Mutating a minibinder against an H-type lectin domain protein

The target is an H-type lectin domain protein from the pseudomallei group.

Target sequence: MTQKFVGTHVVGPREKLPSGKPWINAPLTVKVPFPAAFNAIPIVVASALQDPKHTSTYPDTFAVTVISVTKTDFTVNICRADYVRDNYTTSGWGQNLHLSYIAETPA

Starting binder: NELELSIDTLRRILRNIKRQMRLAKKNGMKELFRALSRQYRTGQSLYKRYIRELREEIEKALS

Structure prediction before any mutation:
Amino acid sequence: MTQKFVGTHVVGPREKLPSGKPWINAPLTVKVPFPAAFNAIPIVVASALQDPKHTSTYPDTFAVTVISVTKTDFTVNICRADYVRDNYTTSGWGQNLHLSYIAETPA
Amino acid sequence: NELELSIDTLRRILRNIKRQMRLAKKNGMKELFRALSRQYRTGQSLYKRYIRELREEIEKALS
Repeated sequence: MTQKFVGTHVVGPREKLPSGKPWINAPLTVKVPFPAAFNAIPIVVASALQDPKHTSTYPDTFAVTVISVTKTDFTVNICRADYVRDNYTTSGWGQNLHLSYIAETPA
Repeated sequence: NELELSIDTLRRILRNIKRQMRLAKKNGMKELFRALSRQYRTGQSLYKRYIRELREEIEKALS
């Protein structure tokens, strides 16, 4: 029997790294629990959306990659994808990120 | 209905992944680009399945 869940997960603000470290190479690893266990390891596709209430003049773009999936959870790496200047030293973010995902058992 | 909602959600996710792939490529982030590409292909396969399911629902409704 095919199981599917379409959901969002809120990832809170991230603490800034010390000045001078390029954050772009130090992703945040986040484990996201499913609301109920799947009967088989699901396929997971995910991306980050900005908090719809967040307003910013910066292009706050985040890359999300799925690095592992189990029957009860999946794990992602999150990093900024909008860093285009070598003097951009801010390592974190002050807003919530909304992970949007679909998880579904293989056919 | 739930299938249409799933299609809309998946379209948003795929659009975001594609944008992130372009940025990863521009910035020379090869491992990130490869990981995003795998996700994109997985999402495209799921999208094709959802579109097929929607077409089948329409055909049943017309019969």

Every structure and binding outcome here is a prediction, with no experimental measurement behind it.

1. The starting binder, our first working design, receives Asp8→Ala/Gln39→Glu. Asp8 makes no lasting contact, while Gln39, on the second helix, hydrogen-bonds to the target backbone at Val64 and Val66 and rests against Thr65. Predicted binding is essentially unchanged, so neither mutation is kept. Ala8 stays clear of the target, and Glu39 bonds to the target's Ala46 backbone instead, perhaps an even trade.

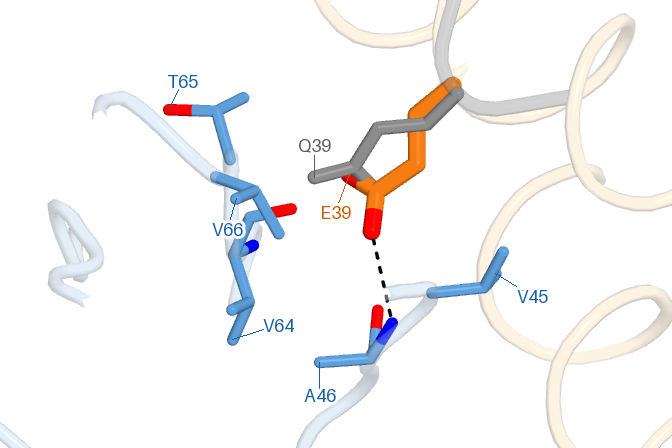
Gln39→Glu near target Ala46, Val64, Thr65 and Val66, with the old side chain gray, the new one orange and target residues blue. In every panel, a dashed line is a polar contact in that particular model; the text goes by what most predictions agree on, which may be fewer bonds.

2. Tyr50→Trp enlarges a second-helix ring that lies against target Glu104 and hydrogen-bonds to it. The score is about level, and tyrosine stays. Tryptophan keeps the bond and also reaches target Lys4 and Ile102, but binder Ser6 and Thr9 lose their respective contacts with those residues, possibly cancelling the gain.

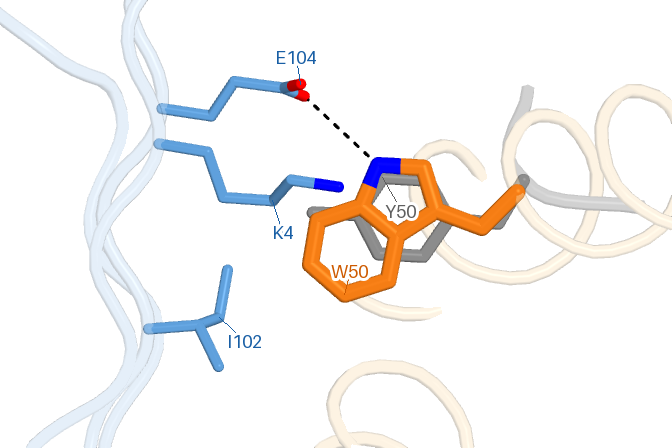
Tyr50→Trp beside target Lys4, Ile102 and Glu104.

3. Asn27→Tyr alters the end of the first helix, where asparagine only grazes target Ala81, Tyr83 and Val84. Predicted binding is weaker, and Asn27 stays. The mutant has no reliable modelled placement, so crowding by the large ring is only a guess.

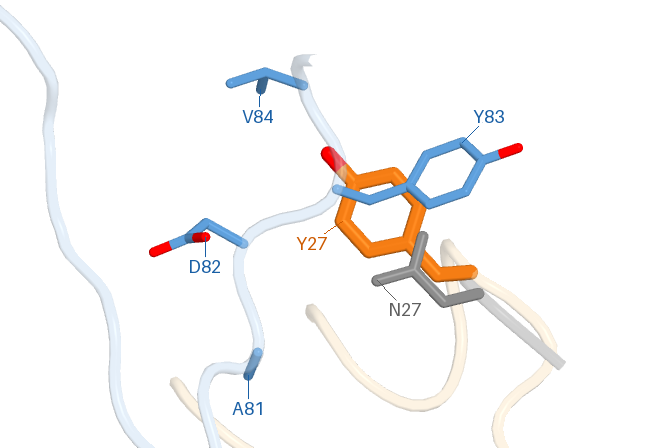
Asn27→Tyr near target Ala81, Asp82, Tyr83 and Val84.

4. Asn16→Ser/Gln20→Glu/Leu23→Thr changes one face of the first helix. Asn16 hydrogen-bonds to target Ser47, Gln20 bonds to the target's Phe62 backbone and contacts Ala63, and Leu23 rests on target Thr61 and Ala81. The modelled interaction gets stronger, making this the working design. Ser16 keeps the Ser47 bond and adds one to the target's Ala48 backbone, Glu20 bonds to Ser47 and the Val64 backbone, and Thr23 preserves leucine's contacts. Binder Met29 also meets target Tyr83. The richer hydrogen bonding may help, though no single mutation can be credited.

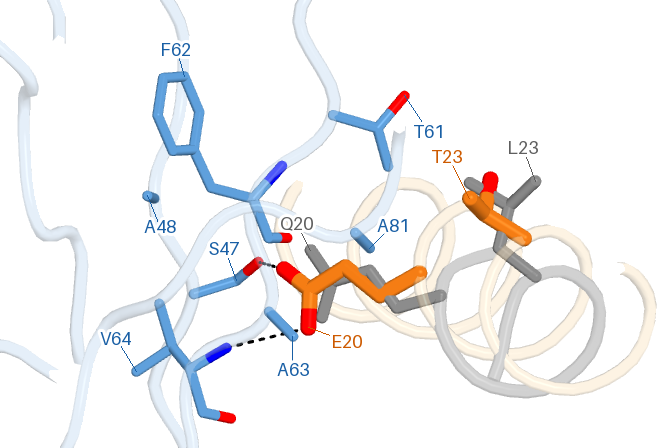
Gln20→Glu/Leu23→Thr with target Ser47, Thr61, Phe62, Ala63, Val64 and Ala81.

5. Thr9→Asp/Arg49→His replaces a threonine lying on target Val6 and Ile102 and an arginine salt-bridged to target Glu104. This design is inferior by the score and is dropped. Asp9 hardly reaches its nonpolar neighbours, and His49 has no persistent partner. Either the lost packing or the lost charge pair could be responsible.

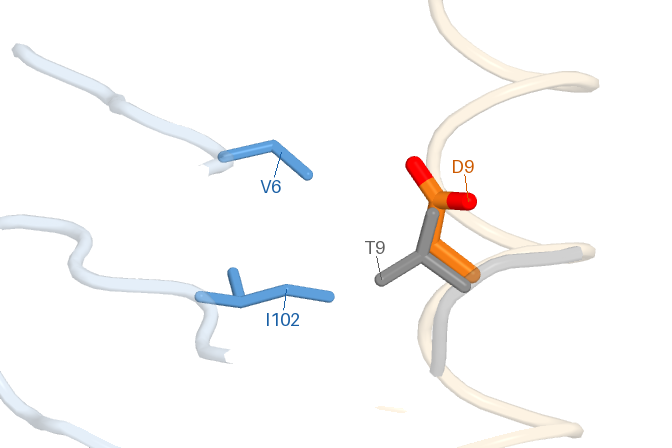
Thr9→Asp beside target Val6 and Ile102.

6. Tyr50→Trp returns, now alongside Ser16, Glu20 and Thr23, with the tyrosine still bonded to target Glu104. This time predicted binding is stronger, and Trp50 joins the working design. The larger ring again spans target Lys4, Ile102 and Glu104, while binder Ser6, Thr9 and Leu10 give up contacts there. These contacts do not explain the difference from design 2, but a mutation's value evidently can depend on its background.

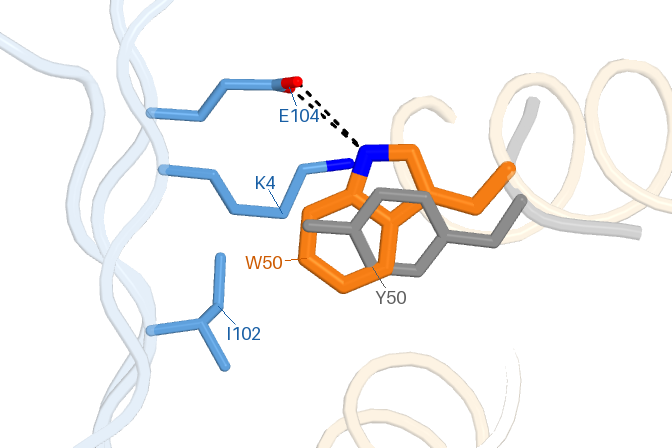
Tyr50→Trp among target Lys4, Ile102 and Glu104.

7. Next comes Glu20→Gln/Thr23→Val/Ser45→Asn. Glu20 bonds to target Ser47 and Val64, Thr23 touches target Thr61, Ala81 and Asp82, and Ser45 has no regular partner. The modelled interaction gets weaker, so all three are discarded. Gln20 retains the bonds and adds one to the target's Phe62 backbone, Val23 loses only Asp82, and Asn45 remains unengaged. Such similar contacts leave the decline unexplained.

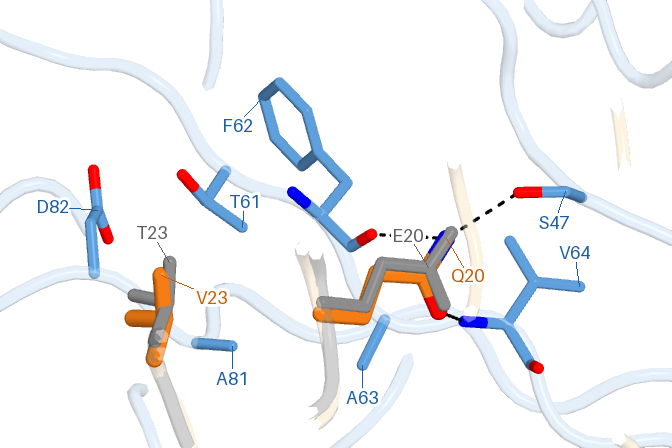
Glu20→Gln/Thr23→Val with target Ser47, Thr61, Phe62, Ala63, Val64, Ala81 and Asp82.

8. Leu36→Lys/Trp50→Tyr replaces a leucine resting on target Ala63 and Thr65 and shrinks the ring covering target Lys4, Ile102 and Glu104. Predicted binding hardly moves, and the working design stands. Lys36 hydrogen-bonds to the target backbone at Ala46 and Val64. Tyr50 loses Ile102, but binder Ser6 and Leu10 regain their contacts. New polar bonds may offset the lost packing.

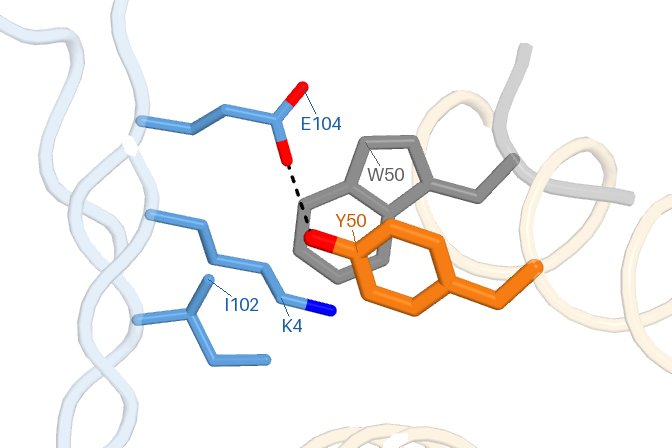
Trp50→Tyr beside target Lys4, Ile102 and Glu104.

9. In Ser6→Asp/Gln39→Asp, the serine only brushes target Lys4 and Val6, while the glutamine touches target Thr65 and bonds to the Val64 and Val66 backbone. The result is superior by the score and becomes the working design. Asp6 forms a salt bridge with Lys4 and lies against Val6, while Asp39 keeps just the Val66 bond. Binder Leu10, Ala35 and Arg49 gain contacts with target Ile102, Thr65 and Thr105, respectively. The new charge pair is a plausible cause, although neither mutation is tested alone.

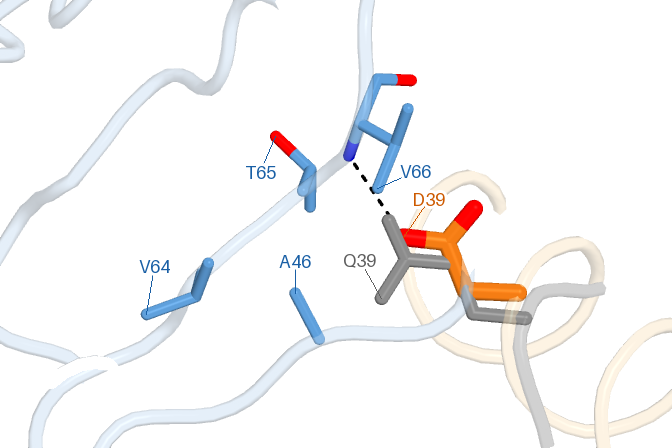
Gln39→Asp near target Ala46, Val64, Thr65 and Val66.

10. Leu10→Asn/Glu20→Lys/Asn27→Arg affects leucine's contact with target Ile102, glutamate's bonds to target Ser47 and Val64, and a bond that Asn27 now makes to the target's Ala81 backbone. Predicted binding is much weaker, and the set is rejected. Asn10 still meets Ile102, Lys20 keeps Ser47 but switches to the Ala48 and Phe62 backbone, and Arg27 makes only glancing contact. Binder Ile13 loses target Val45 and Ala46, suggesting that the first helix sits less snugly.

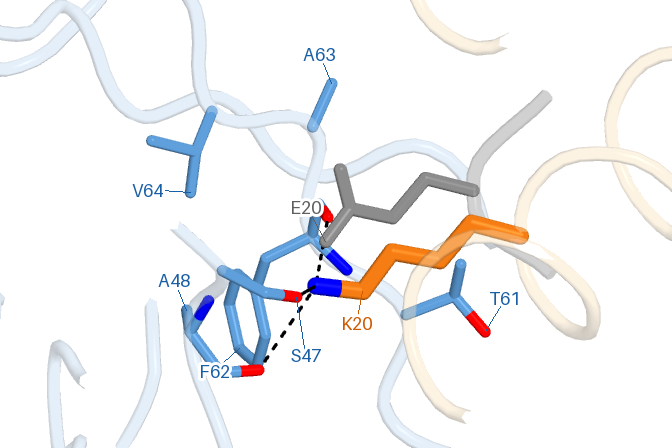
Glu20→Lys with target Ser47, Ala48, Thr61, Phe62, Ala63 and Val64.

11. Glu20→Ile/Thr23→Val puts nonpolar groups in place of the glutamate bonded to target Ser47 and Val64 and the threonine on target Thr61 and Ala81. The modelled interaction is about as strong as before, and the pair is not adopted. Ile20 rests on target Thr61 and Ala63, while Val23 keeps threonine's contacts. Nonpolar packing apparently can substitute for the hydrogen bonds here.

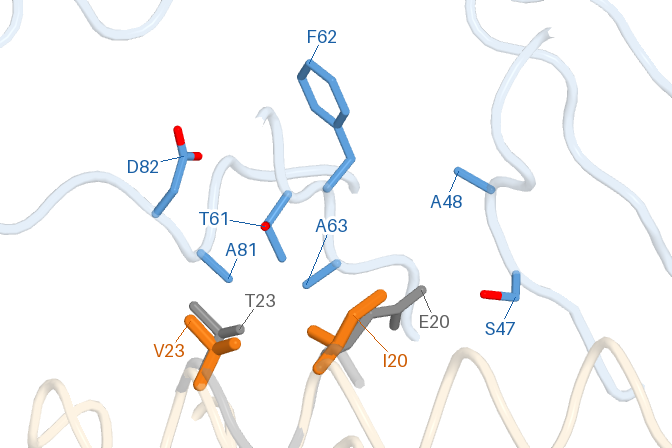
Glu20→Ile/Thr23→Val with target Ser47, Thr61, Phe62, Ala63 and Ala81.

12. Ala35→Thr/Asp39→Lys changes an alanine touching target Thr65 and the aspartate bonded to the target's Val66 backbone. Predicted binding weakens, so both original residues remain. Thr35 makes no lasting contact, and Lys39 reaches target Val45 and the Ala46 and Val64 backbone. Meanwhile binder Ile13 loses Val45 and Glu20 loses its Val64 bond, so the long lysine may compete with its own neighbours.

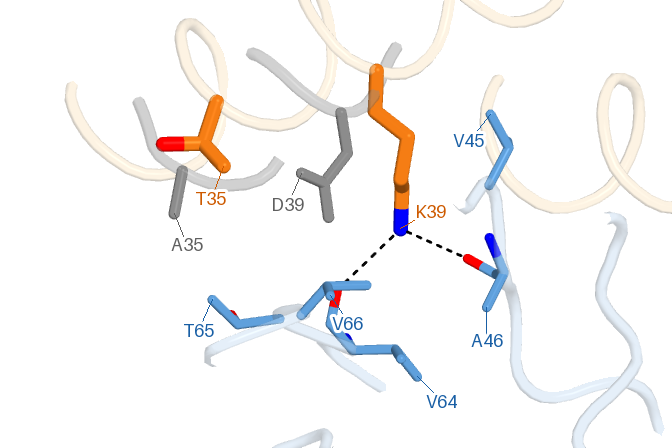
Asp39→Lys/Ala35→Thr near target Val45, Ala46, Val64, Thr65 and Val66.

13. The next design carries Asp6→Thr/Met29→Glu/Leu46→Thr. Asp6 pairs with target Lys4, Met29 in the binder's loop touches target Ala81, and Leu46 skims target Val45, Ile102 and Glu104. It is far inferior by the score and is set aside. No dependable bound arrangement emerges. Losing a salt bridge and two hydrophobic side chains could hurt binding or folding, but the cause is uncertain.

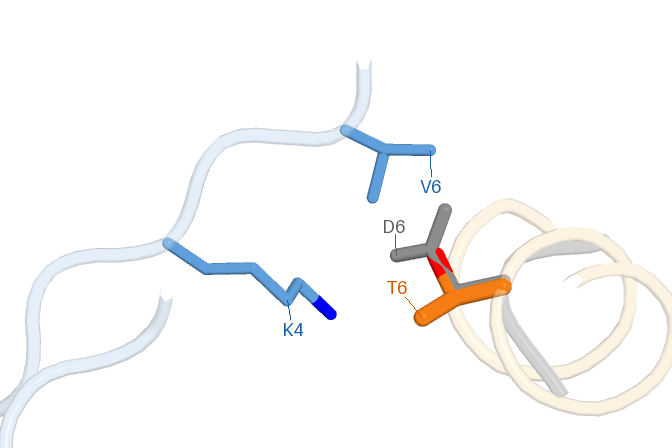
Asp6→Thr near target Lys4 and Val6, with the variant laid onto the earlier design's pose.

14. Gly43→Leu adds a side chain where the second helix passes target Val45 with only faint contact. The modelled interaction gets much weaker, and glycine stays. Leu43 does settle against Val45, but binder Ile13 loses target Val45 and Ala46, and Glu20 loses target Ala63. Since this is the sole mutation, the added bulk probably props the binder away from its better contacts.

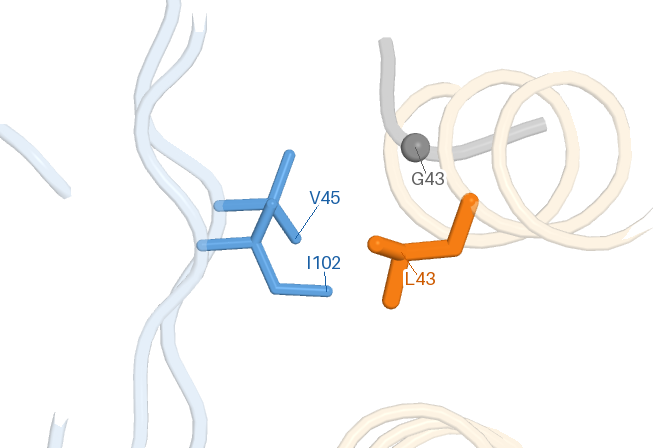
Gly43→Leu beside target Val45 and Ile102.

15. Asn27→Thr/Arg49→Lys replaces the asparagine bonded to target Ala81 and the arginine that pairs with target Glu104 and reaches Thr105 and Ala107. Predicted binding is comparable, leaving the working design as it is. Thr27 disengages, and Lys49 retains only the salt bridge. This suggests that the other contacts of these two positions are dispensable.

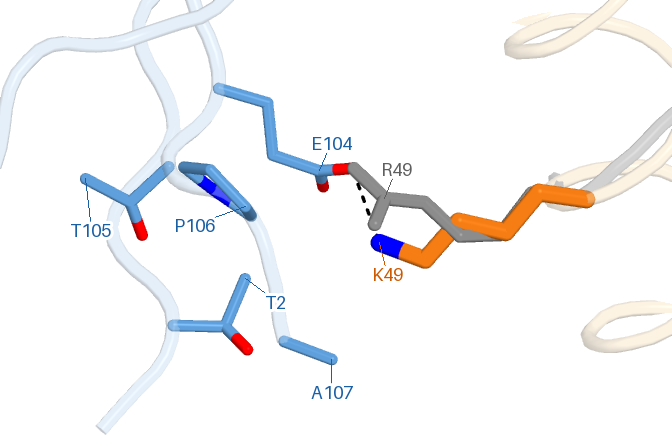
Arg49→Lys near target Glu104, Thr105, Pro106 and Ala107.

16. Asp6→Glu/Asp39→Gln/Trp50→Tyr lengthens the acid paired with target Lys4 and restores the starting residues facing target Val66 and Glu104. Predicted binding is far weaker, and none is kept. Glu6 preserves the salt bridge and Gln39 regains target Val64 and Thr65, but Tyr50 misses target Ile102. Binder Ala35 loses target Thr65, and Arg49 loses its Thr105 bond. These modest shifts do not fully account for so large a drop.

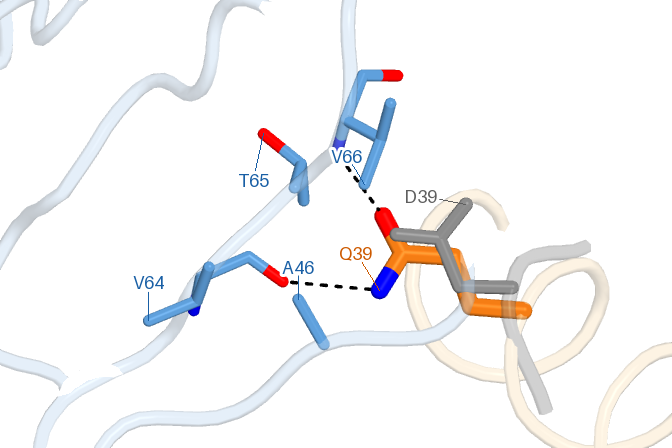
Asp39→Gln near target Ala46, Val64, Thr65 and Val66.

17. Trp50→Arg exchanges the ring spanning target Lys4, Ile102 and Glu104 for a flexible, positive side chain. The modelled interaction weakens, so tryptophan stays. Arg50 forms a salt bridge with Glu104, but it also sits close to the positive Lys4 and no longer covers Ile102. Repulsion and lost packing probably outweigh the new pair.

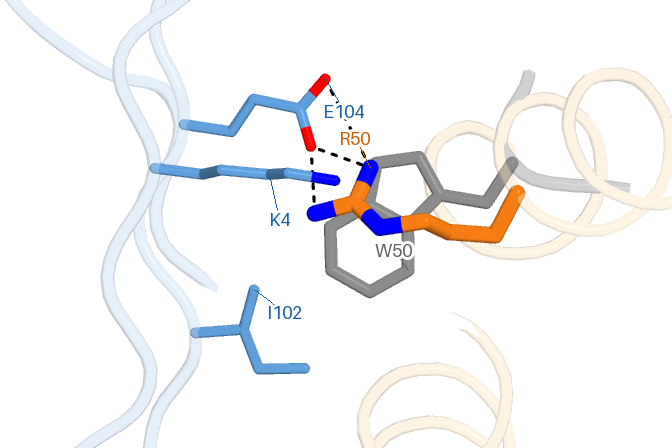
Trp50→Arg among target Lys4, Ile102 and Glu104.

The best overall is design 9, which carries Ser6→Asp/Asn16→Ser/Gln20→Glu/Leu23→Thr/Gln39→Asp/Tyr50→Trp. Its modelled interface is confident, and its predicted binding is far stronger than that of the starting binder.

Final binder: NELELDIDTLRRILRSIKREMRTAKKNGMKELFRALSRDYRTGQSLYKRWIRELREEIEKALS

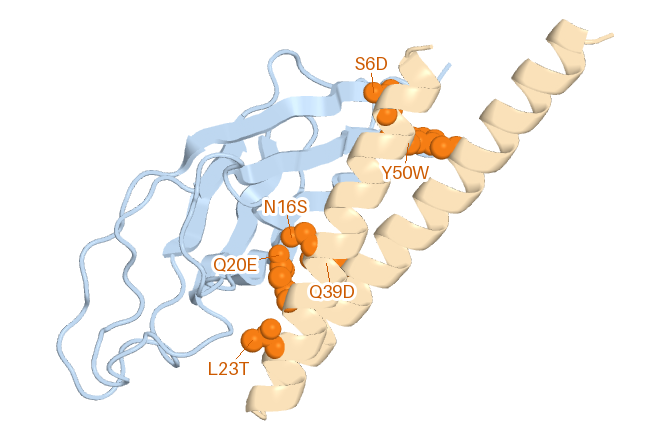
The final complex, with the target pale blue, the binder pale orange and side chains that differ from the start as orange spheres.

For this target, the predictions favor two helices lying against its strands. Binder Thr9, Leu10 and Ile13 supply nonpolar surface to the patch formed by target Val6, Val45, Ala46 and Ile102. Ile13 is never mutated, but it loses Val45 in several poorer designs. Beside this patch, the favored arrangement is a short acid at binder position 6 for target Lys4, a positive residue at 49 for target Glu104, and tryptophan at 50 to span both, though its benefit depends on the background.

Farther along, the predictions favor Ser16 and Glu20 bonding to target Ser47 and nearby backbone, with compact Thr23 on target Thr61 and Ala81. Isoleucine at 20 with valine at 23 does about as well. On the second helix, Leu32, Ala35 and Leu36 cover target Ala63 and Thr65, while short Asp39 reaches the Val66 backbone.

The clearest things to avoid, each tested alone, are leucine's bulk at binder position 43, tyrosine at 27 and arginine at 50. Aspartate at 9, histidine at 49 and lysine at 20 or 39 are also suspect, but appear only in combination with other mutations.